# Shaping a nanobody against the response regulator TmoT

The starting design was a nanobody (VHH) modelled with all three CDR loops against a largely helical face of TmoT, a bacterial response regulator. All structures and outcomes here were computed, not measured.

Target sequence, possibly a single domain: MSEEIDIEIVDDDESLCRALARLLRAAGYRNIHQSNSAEDFLLAAGRRNPSLLILDVRLPGMSGIDLLEHLRSTGSRIPVVLISSHDEELRRARDMHYDPVAFLSKPFEERDLLSVIHSINP

Starting nanobody: QVQLVESGGGLVQPGRSLRLSCAASGYISIFHGRAWYRQAPGKQRELVASIYSSGYTNYADSVKGRFTISRDNGKNTVYLQMNSLKPEDTAVYYCNVLALDYWGQGTQVTVSS

Predicted structure:
Amino acid sequence: MSEEIDIEIVDDDESLCRALARLLRAAGYRNIHQSNSAEDFLLAAGRRNPSLLILDVRLPGMSGIDLLEHLRSTGSRIPVVLISSHDEELRRARDMHYDPVAFLSKPFEERDLLSVIHSINP
Amino acid sequence: QVQLVESGGGLVQPGRSLRLSCAASGYISIFHGRAWYRQAPGKQRELVASIYSSGYTNYADSVKGRFTISRDNGKNTVYLQMNSLKPEDTAVYYCNVLALDYWGQGTQVTVSS
């Protein structure tokens, strides 16, 4: 059952974070947390220990690709859904092989987000 | 298949500078982040500085303001400029490709009066 997993959304756009959280809650996910930067996420990560990360590439400071790279370098295998409106960024991230990672182009439909989550969260 | 070659270490007096280099070859994307670690005798290896794929940098508190990490993607090389060296900086310095468990042989830096 999907509602038991902890999902963390990392995006500096608070309005988008709220919209994503509402969408995920409507789909049955109950444990949803938000961070507005990669640095804020890293400060909180030990306490929350999320099981899935929804991560925007473009963040102030440390980018979403930088955060993913950092996580893999410290041994974290948290599944990541990497979101970008720039397909070039997603292609570059794919070639770096920081699995488990899935990619989602903006703009996207609700079903596309849910499908991607289902594909990387066994 | 990945080769990392460190250079630039040596013996220097406190307050002096050194520049370390790490050239990478083999099947490494130039977009992978890089890091410098160091290990002093009897201590665990510690992160000194990292430069991520975007160019974002991070430093250990003990070296902030004194050390600068940089990269030259055309040469697939990362550098560590070490200024105002202290005896506490004495260690073997290793470069690493972030998220990959591959290490060079290291280069000794000794800061001694």
């Amino acid at each position: 059952m999907s509602e038991e997993i902890d999902i963390e959304i990392v995006d500096d756009d608070e309005s988008l974070c709220r919209a994503l959280a509402r969408l995920l809650r409507a789909a049955g996910y109950r444990n949803i947390h938000q961070s507005n930067s990669a640095e804020d996420f890293l400060l909180a990560a030990g306490r929350r220990n999320p099981s899935l990360l929804i991560l925007d590439v473009r963040l102030p400071g440390m980018s979403g690709i930088d955060l993913l790279e950092h996580l893999r370098s410290t041994g974290s295998r948290i599944p990541v859904v990497l979101i970008s409106s720039h397909d070039e960024e997603l292609r570059r991230a794919r070639d770096m092989h920081y699995d488990p990672v899935a990619f989602l182009s903006k703009p996207f439909e609700e079903r596309d987000l849910l499908s991607v989550i289902h594909s990387i969260n066994p | 298949q990945v080769q990392l070659v460190e250079s630039g270490g040596g013996l220097v007096q406190p307050g002096r500078s050194l520049r370390l280099s790490c050239a990478a070859s083999g099947y490494i994307s130039i977009f992978h982040g890089r890091a410098w670690y160091r290990q002093a005798p009897g201590k665990q290896r510690e992160l000194v500085a990292s430069i991520y794929s975007s160019g974002y940098t991070n430093y250990a508190d003990s070296v902030k303001g004194r050390f600068t990490i940089s990269r030259d993607n055309g040469k697939n090389t990362v550098y560590l400029q070490m200024n105002s060296l202290k005896p506490e900086d004495t260690a073997v310095y290793y470069c690493n490709v972030l998220a990959l468990d591959y290490w060079g042989q290291g280069t000794q830096v000794t800061v001694s009066s």

Residues are numbered sequentially along each chain, without an antibody numbering scheme. In CDR1, Phe31 lay against the target's Arg92, and His32 against its Met96 and Tyr98. In CDR2, Tyr52, Ser53 and Ser54 gathered around the target's acidic Asp66 and Glu69, while Tyr56 reached its Glu39. CDR3 rested Leu98 and Ala99 near the target's Ser73. Each variant was compared with its parent, the best design up to that point.

## CDR2 and the acidic helix

The predicted effect of Y56L was to reduce binding. Tyr56 had hydrogen-bonded to the target's Glu39 and covered its Gly61 and Met62. Leucine, shorter and without a hydroxyl, kept only Met62, which probably explains the loss.

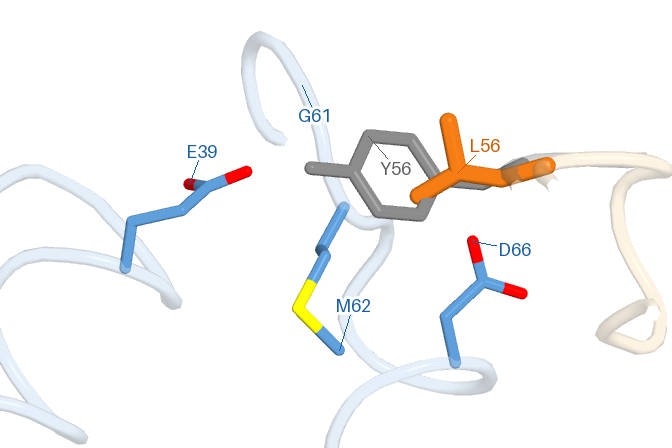
Y56L beside target Glu39, Gly61 and Met62, with the old side chain gray, the new one orange and target residues blue. Here and below, any dashes link polar atoms that lie close in one sampled model; the text goes by what most predictions agree on, which may be fewer bonds.

With Y52V in place, predicted binding fell sharply. Tyr52 had spanned the target's Met62, Asp66, Glu69 and His70, and hydrogen-bonded to that histidine. The variant could not be placed reliably on the target, suggesting that a small branched side chain could not replace the ring.

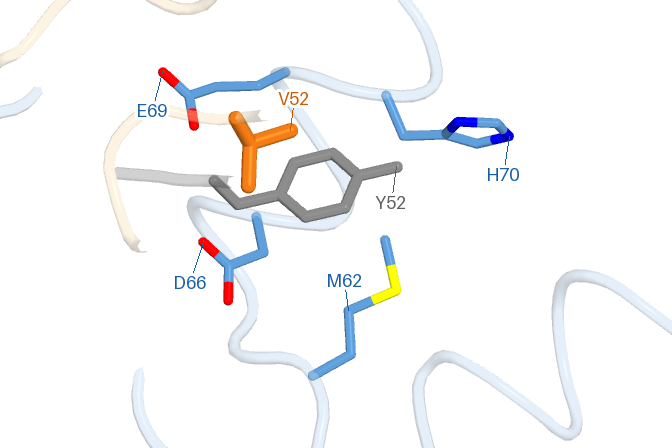
Y52V with target Met62, Asp66, Glu69 and His70.

After S53Y, the modelled interface was plausibly more stable, and this variant became the parent. Ser53 had hydrogen-bonded to the target's Asp66 and Glu69, whereas tyrosine lay against its Arg92. Binder Ser54 lost a backbone bond to Asp66, but Phe31, His32 and Tyr56 gained contacts with target Met96, Tyr98 and Glu39, respectively. The wider contact apparently outweighed the lost hydrogen bonds.

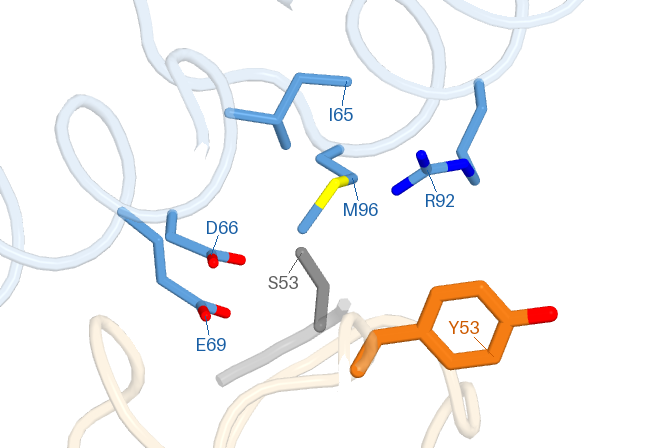
S53Y among target Ile65, Asp66, Glu69, Arg92 and Met96.

## The CDR3 edge and the CDR2 ring

Following L100K, the nanobody was predicted to bind about as strongly as before, and the swap was not kept. Leu100 in CDR3 had made no consistent contact. Lysine hydrogen-bonded to the backbone of target Met96, but binder His32 no longer leaned on target Tyr98, so gain and loss may have cancelled.

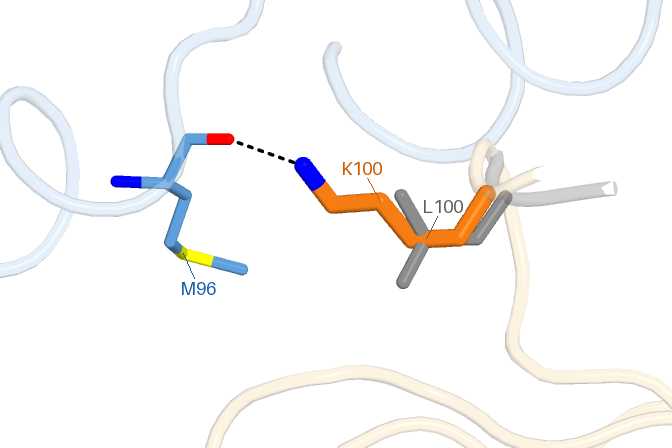
L100K next to target Met96.

Y52M was predicted to reduce binding greatly. Tyrosine's contacts along the acidic helix gave way to an uncertain binding position. Methionine is long and hydrophobic but has neither a flat ring nor a hydroxyl, so nonpolar bulk alone seemed insufficient.

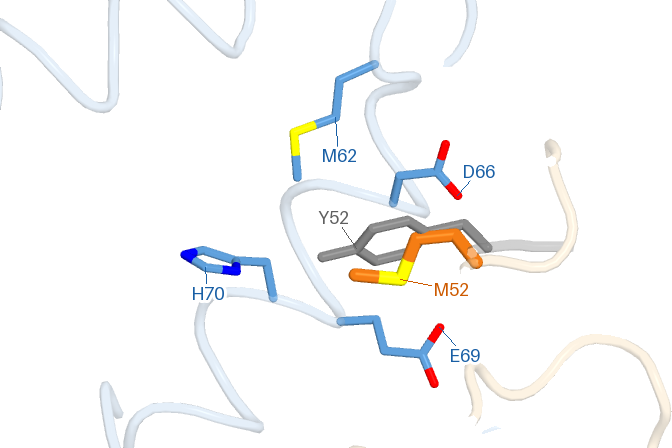
Y52M with target Met62, Asp66, Glu69 and His70.

## CDR1 near the target's Arg92 and Met96

With F31W in place, computed binding fell. Tryptophan touched the target's Arg92 and Met96 just as phenylalanine had. The larger ring found no new partner, and the contacts do not explain the decline.

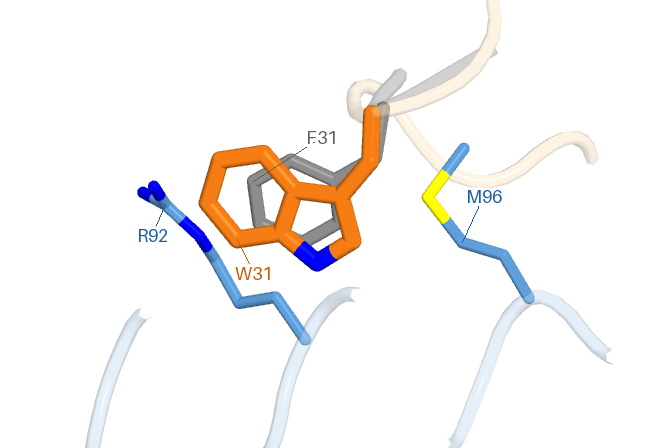
F31W against target Arg92 and Met96.

The interface after H32N was predicted to be more stable, and the swap was carried forward. His32 had hydrogen-bonded to the target's Glu69 and Tyr98 and pressed against Met96 and Tyr98. Asparagine kept the Tyr98 bond and the Met96 contact, and added a bond to the Met96 backbone. Binder Tyr53 gained contact with target Ile65 and backbone bonds to Asp66 and Glu69, although Tyr56 lost Glu39. The compact amide may have let both loops settle more closely onto the helices.

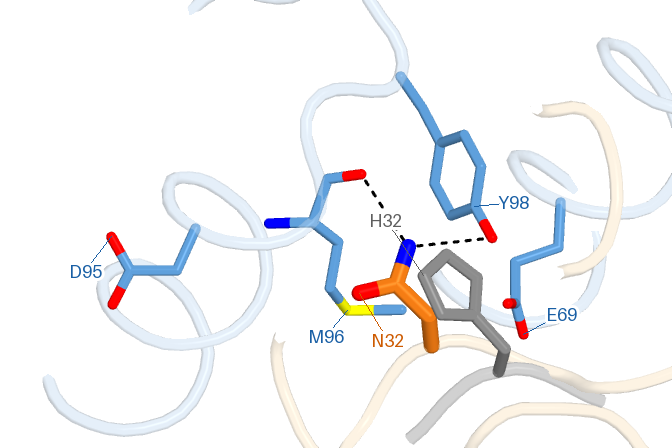
H32N among target Glu69, Asp95, Met96 and Tyr98.

## CDR1 and CDR2 together

Following F31G, S54K and Y56N together, the nanobody was expected to bind much more weakly. In the parent, Phe31 had met target Arg92 and Met96, Ser54 had bonded to Asp66, and Tyr56 had touched Met62. The variant sat differently, near the target's C-terminus, where Gly31 bonded to Ser119, Lys54 bonded to Asn121 and Asn56 grazed His118. Removing two rings and a short hydrogen-bond donor may have undone the original fit, but no single swap could be blamed.

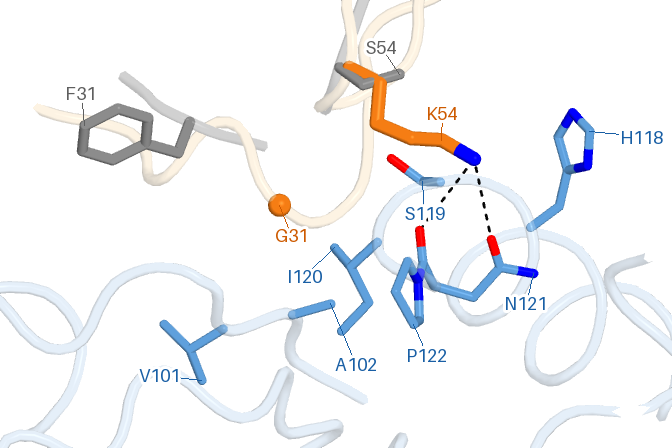
F31G and S54K near target His118, Ser119 and Asn121, with the parent laid onto the variant's pose.

The combination of S29N, F31D and N58L was predicted to enhance binding, and all three passed into the new parent. Ser29 had only brushed the target's Asp95 and Met96, whereas Asn29 hydrogen-bonded to the Asp95 backbone. Asp31 kept phenylalanine's contact with Met96 and formed a salt bridge with Arg92. Leu58 lightly touched target His70, where asparagine had made no lasting contact, and binder Tyr56 regained its bond to Glu39. The new polar pairings offer a reasonable explanation, though this variant could not apportion the credit.

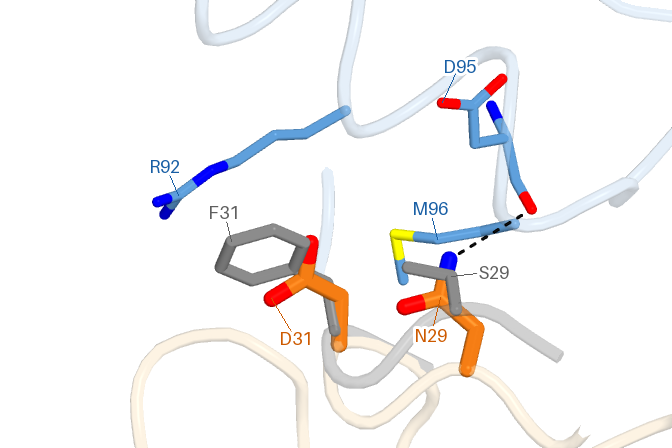
F31D and S29N facing target Arg92, Asp95 and Met96.

## CDR3 and the neighbouring loops

With A99V in place, predicted binding dropped. Ala99 had fitted against the target's Arg72, Ser73 and Tyr98, and valine traded Ser73 for Glu69. In CDR1, Asn29 and Asn32 lost their hydrogen bonds to the target. The extra bulk probably nudged the nanobody enough to disturb that loop.

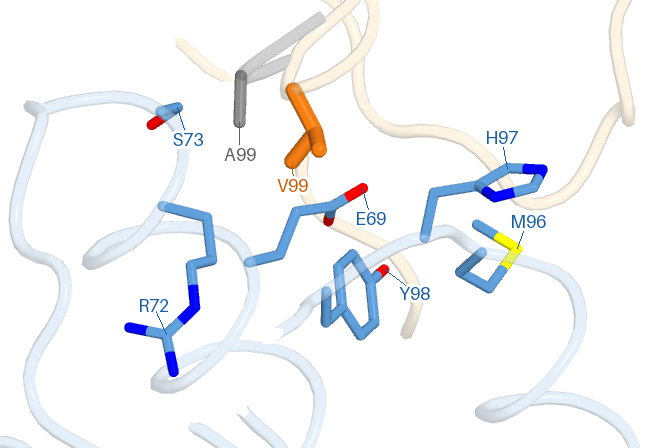
A99V among target Glu69, Arg72, Ser73 and Tyr98.

After N29H, N32D and Y56I, the modelled interface was plausibly far less stable, with no dependable placement of the nanobody. The three original side chains had all made hydrogen bonds, to the target's Asp95 backbone, Met96 backbone and Glu39, respectively. Aspartate cannot normally donate such a bond, and isoleucine has no polar tip, but the separate effects remained unknown.

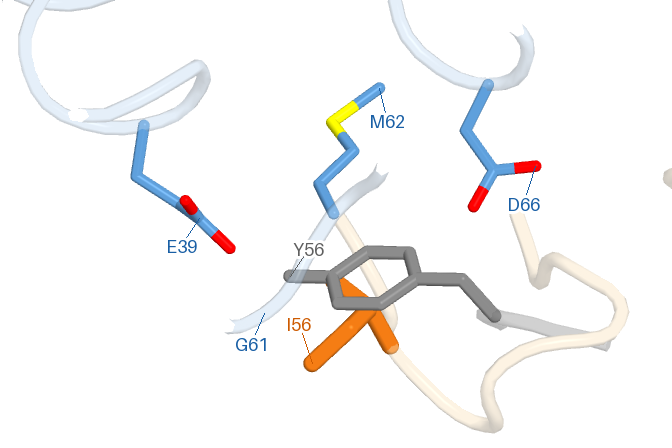
Y56I beside target Glu39, Gly61 and Met62.

Following L100T, the nanobody was predicted to bind about as well as its parent, which was retained. Leu100 by now rested on the target's Tyr98, while threonine had no regular partner. Like the lysine result, this suggested that the position contributed little.

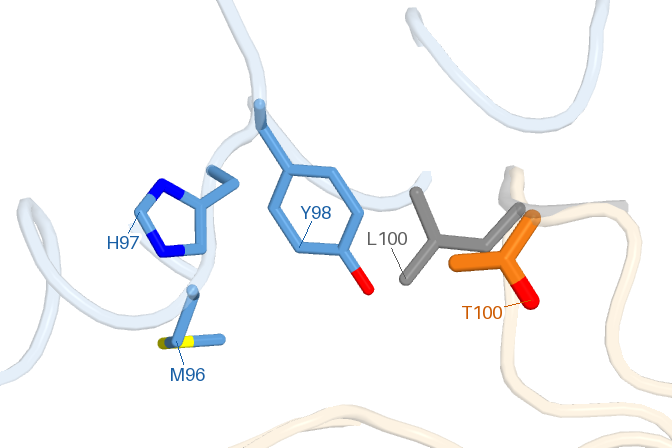
L100T near target Met96, His97 and Tyr98.

The prediction for L98G was reduced binding. The binder's Leu98 had lain against target Glu69 and made a backbone hydrogen bond to target Tyr98, but glycine only skimmed Arg72 and Ser73. Binder Asn29, Asn32 and Ala99 also lost contacts. Removing the side chain probably left a gap and loosened the loop.

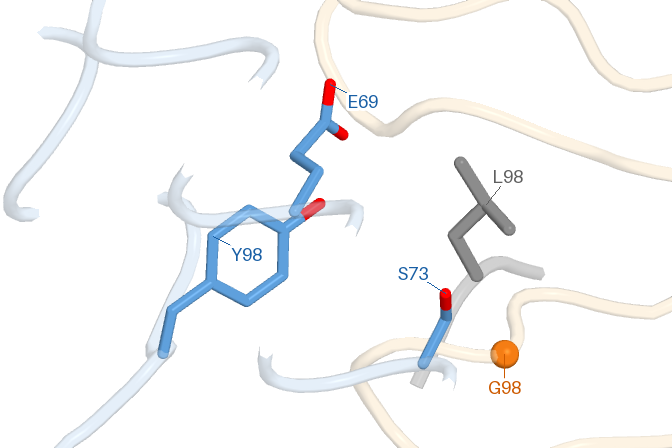
L98G with target Glu69, Ser73 and Tyr98.

## Size and charge across the site

With N32Y, Y52R and A99Q in place, computed binding fell steeply, and no convincing complex emerged. Two small residues beside the target's Tyr98 had been enlarged, and the ring against its His70 was gone. Arginine might seem suited to the nearby acids, but any such attraction did not rescue this combination. Crowding and loss of the ring could both have contributed.

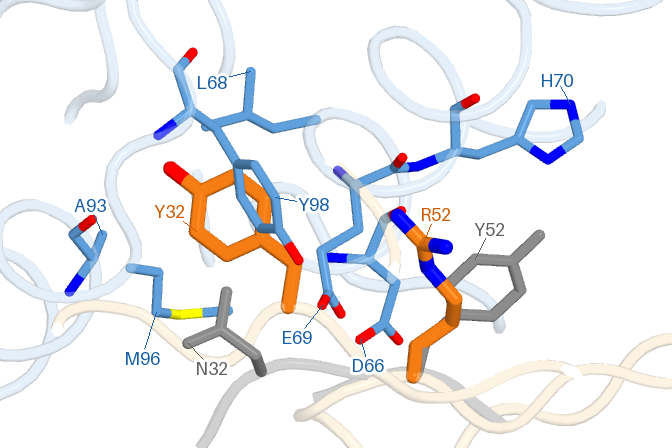
N32Y and Y52R near target Asp66, Glu69, His70, Met96 and Tyr98, with the variant laid onto the parent's pose.

The interface after Y52E was predicted to be far less stable. In place of tyrosine's broad contact, glutamate brought a negative charge close to the target's Asp66 and Glu69. Binder Tyr53 and Tyr56 also lost hydrogen bonds to target Arg92 and Glu39. Repulsion probably added to the cost of losing the ring, which the neutral valine and methionine had also failed to replace.

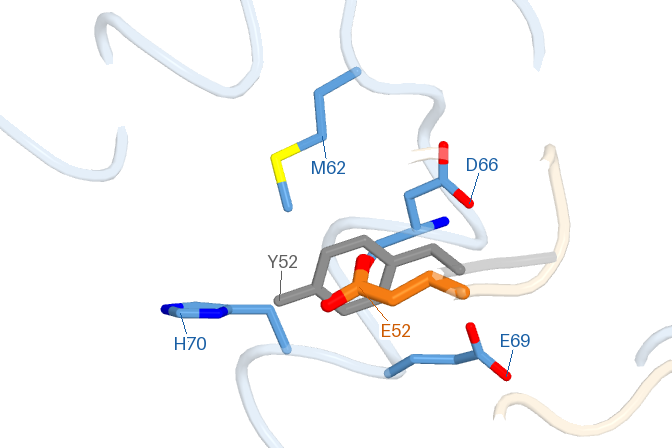
Y52E with target Met62, Asp66, Glu69 and His70.

Following D31I, the nanobody was expected to bind more weakly. Isoleucine still touched the target's Arg92 and Met96 but could not form the salt bridge. Binder Asn29 lost its bond to the Asp95 backbone, and Tyr53 no longer lay against Arg92. This single swap supported a role for the charge pair, perhaps also in positioning its neighbours.

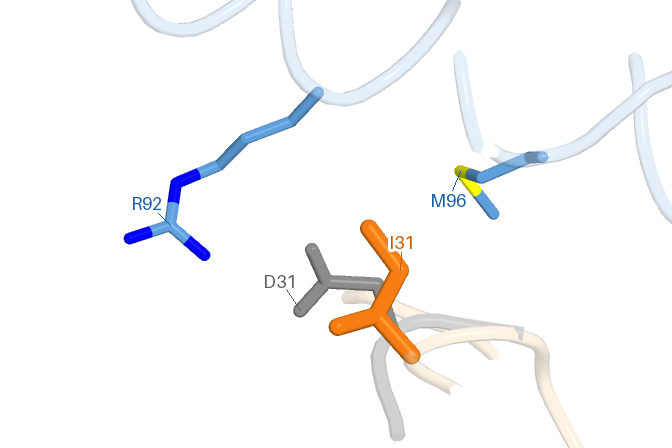
D31I against target Arg92 and Met96.

## What the TmoT surface favored

The best design carried S29N, F31D, H32N, S53Y and N58L. It was predicted to bind far better than the starting nanobody, and its interface was modelled with confidence.

Its sequence: QVQLVESGGGLVQPGRSLRLSCAASGYINIDNGRAWYRQAPGKQRELVASIYYSGYTLYADSVKGRFTISRDNGKNTVYLQMNSLKPEDTAVYYCNVLALDYWGQGTQVTVSS

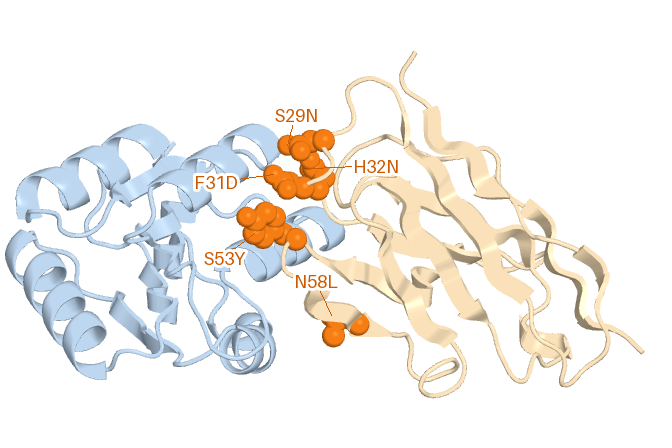
The whole complex, with TmoT pale blue, the nanobody pale orange and the side chains changed from the start shown as orange spheres.

The predictions favored tyrosines in the binder's CDR2. Tyr52 covered the target's Met62, Asp66, Glu69 and His70, and every replacement fared far worse. Tyr53 reached across to target Ile65, Arg92 and Met96, and Tyr56 linked Glu39 with Met62. Between them, Ser54 bonded to target Asp66, though it was never changed alone.

In CDR1, the predictions favored compact polar side chains: aspartate at 31 facing target Arg92, and asparagine at 32 bonding to the Met96 backbone and Tyr98. Asn29 and Leu58 arrived within a group, so their individual value remained uncertain. CDR3 did best with leucine at 98 and a small alanine at 99, while position 100 tolerated both lysine and threonine.

The changes to avoid, by these predictions, were removing the ring at 52 or putting an acid there, shortening Tyr56 to leucine, making position 31 bulkier or trading its charge for a hydrophobic group, emptying position 98 and enlarging position 99.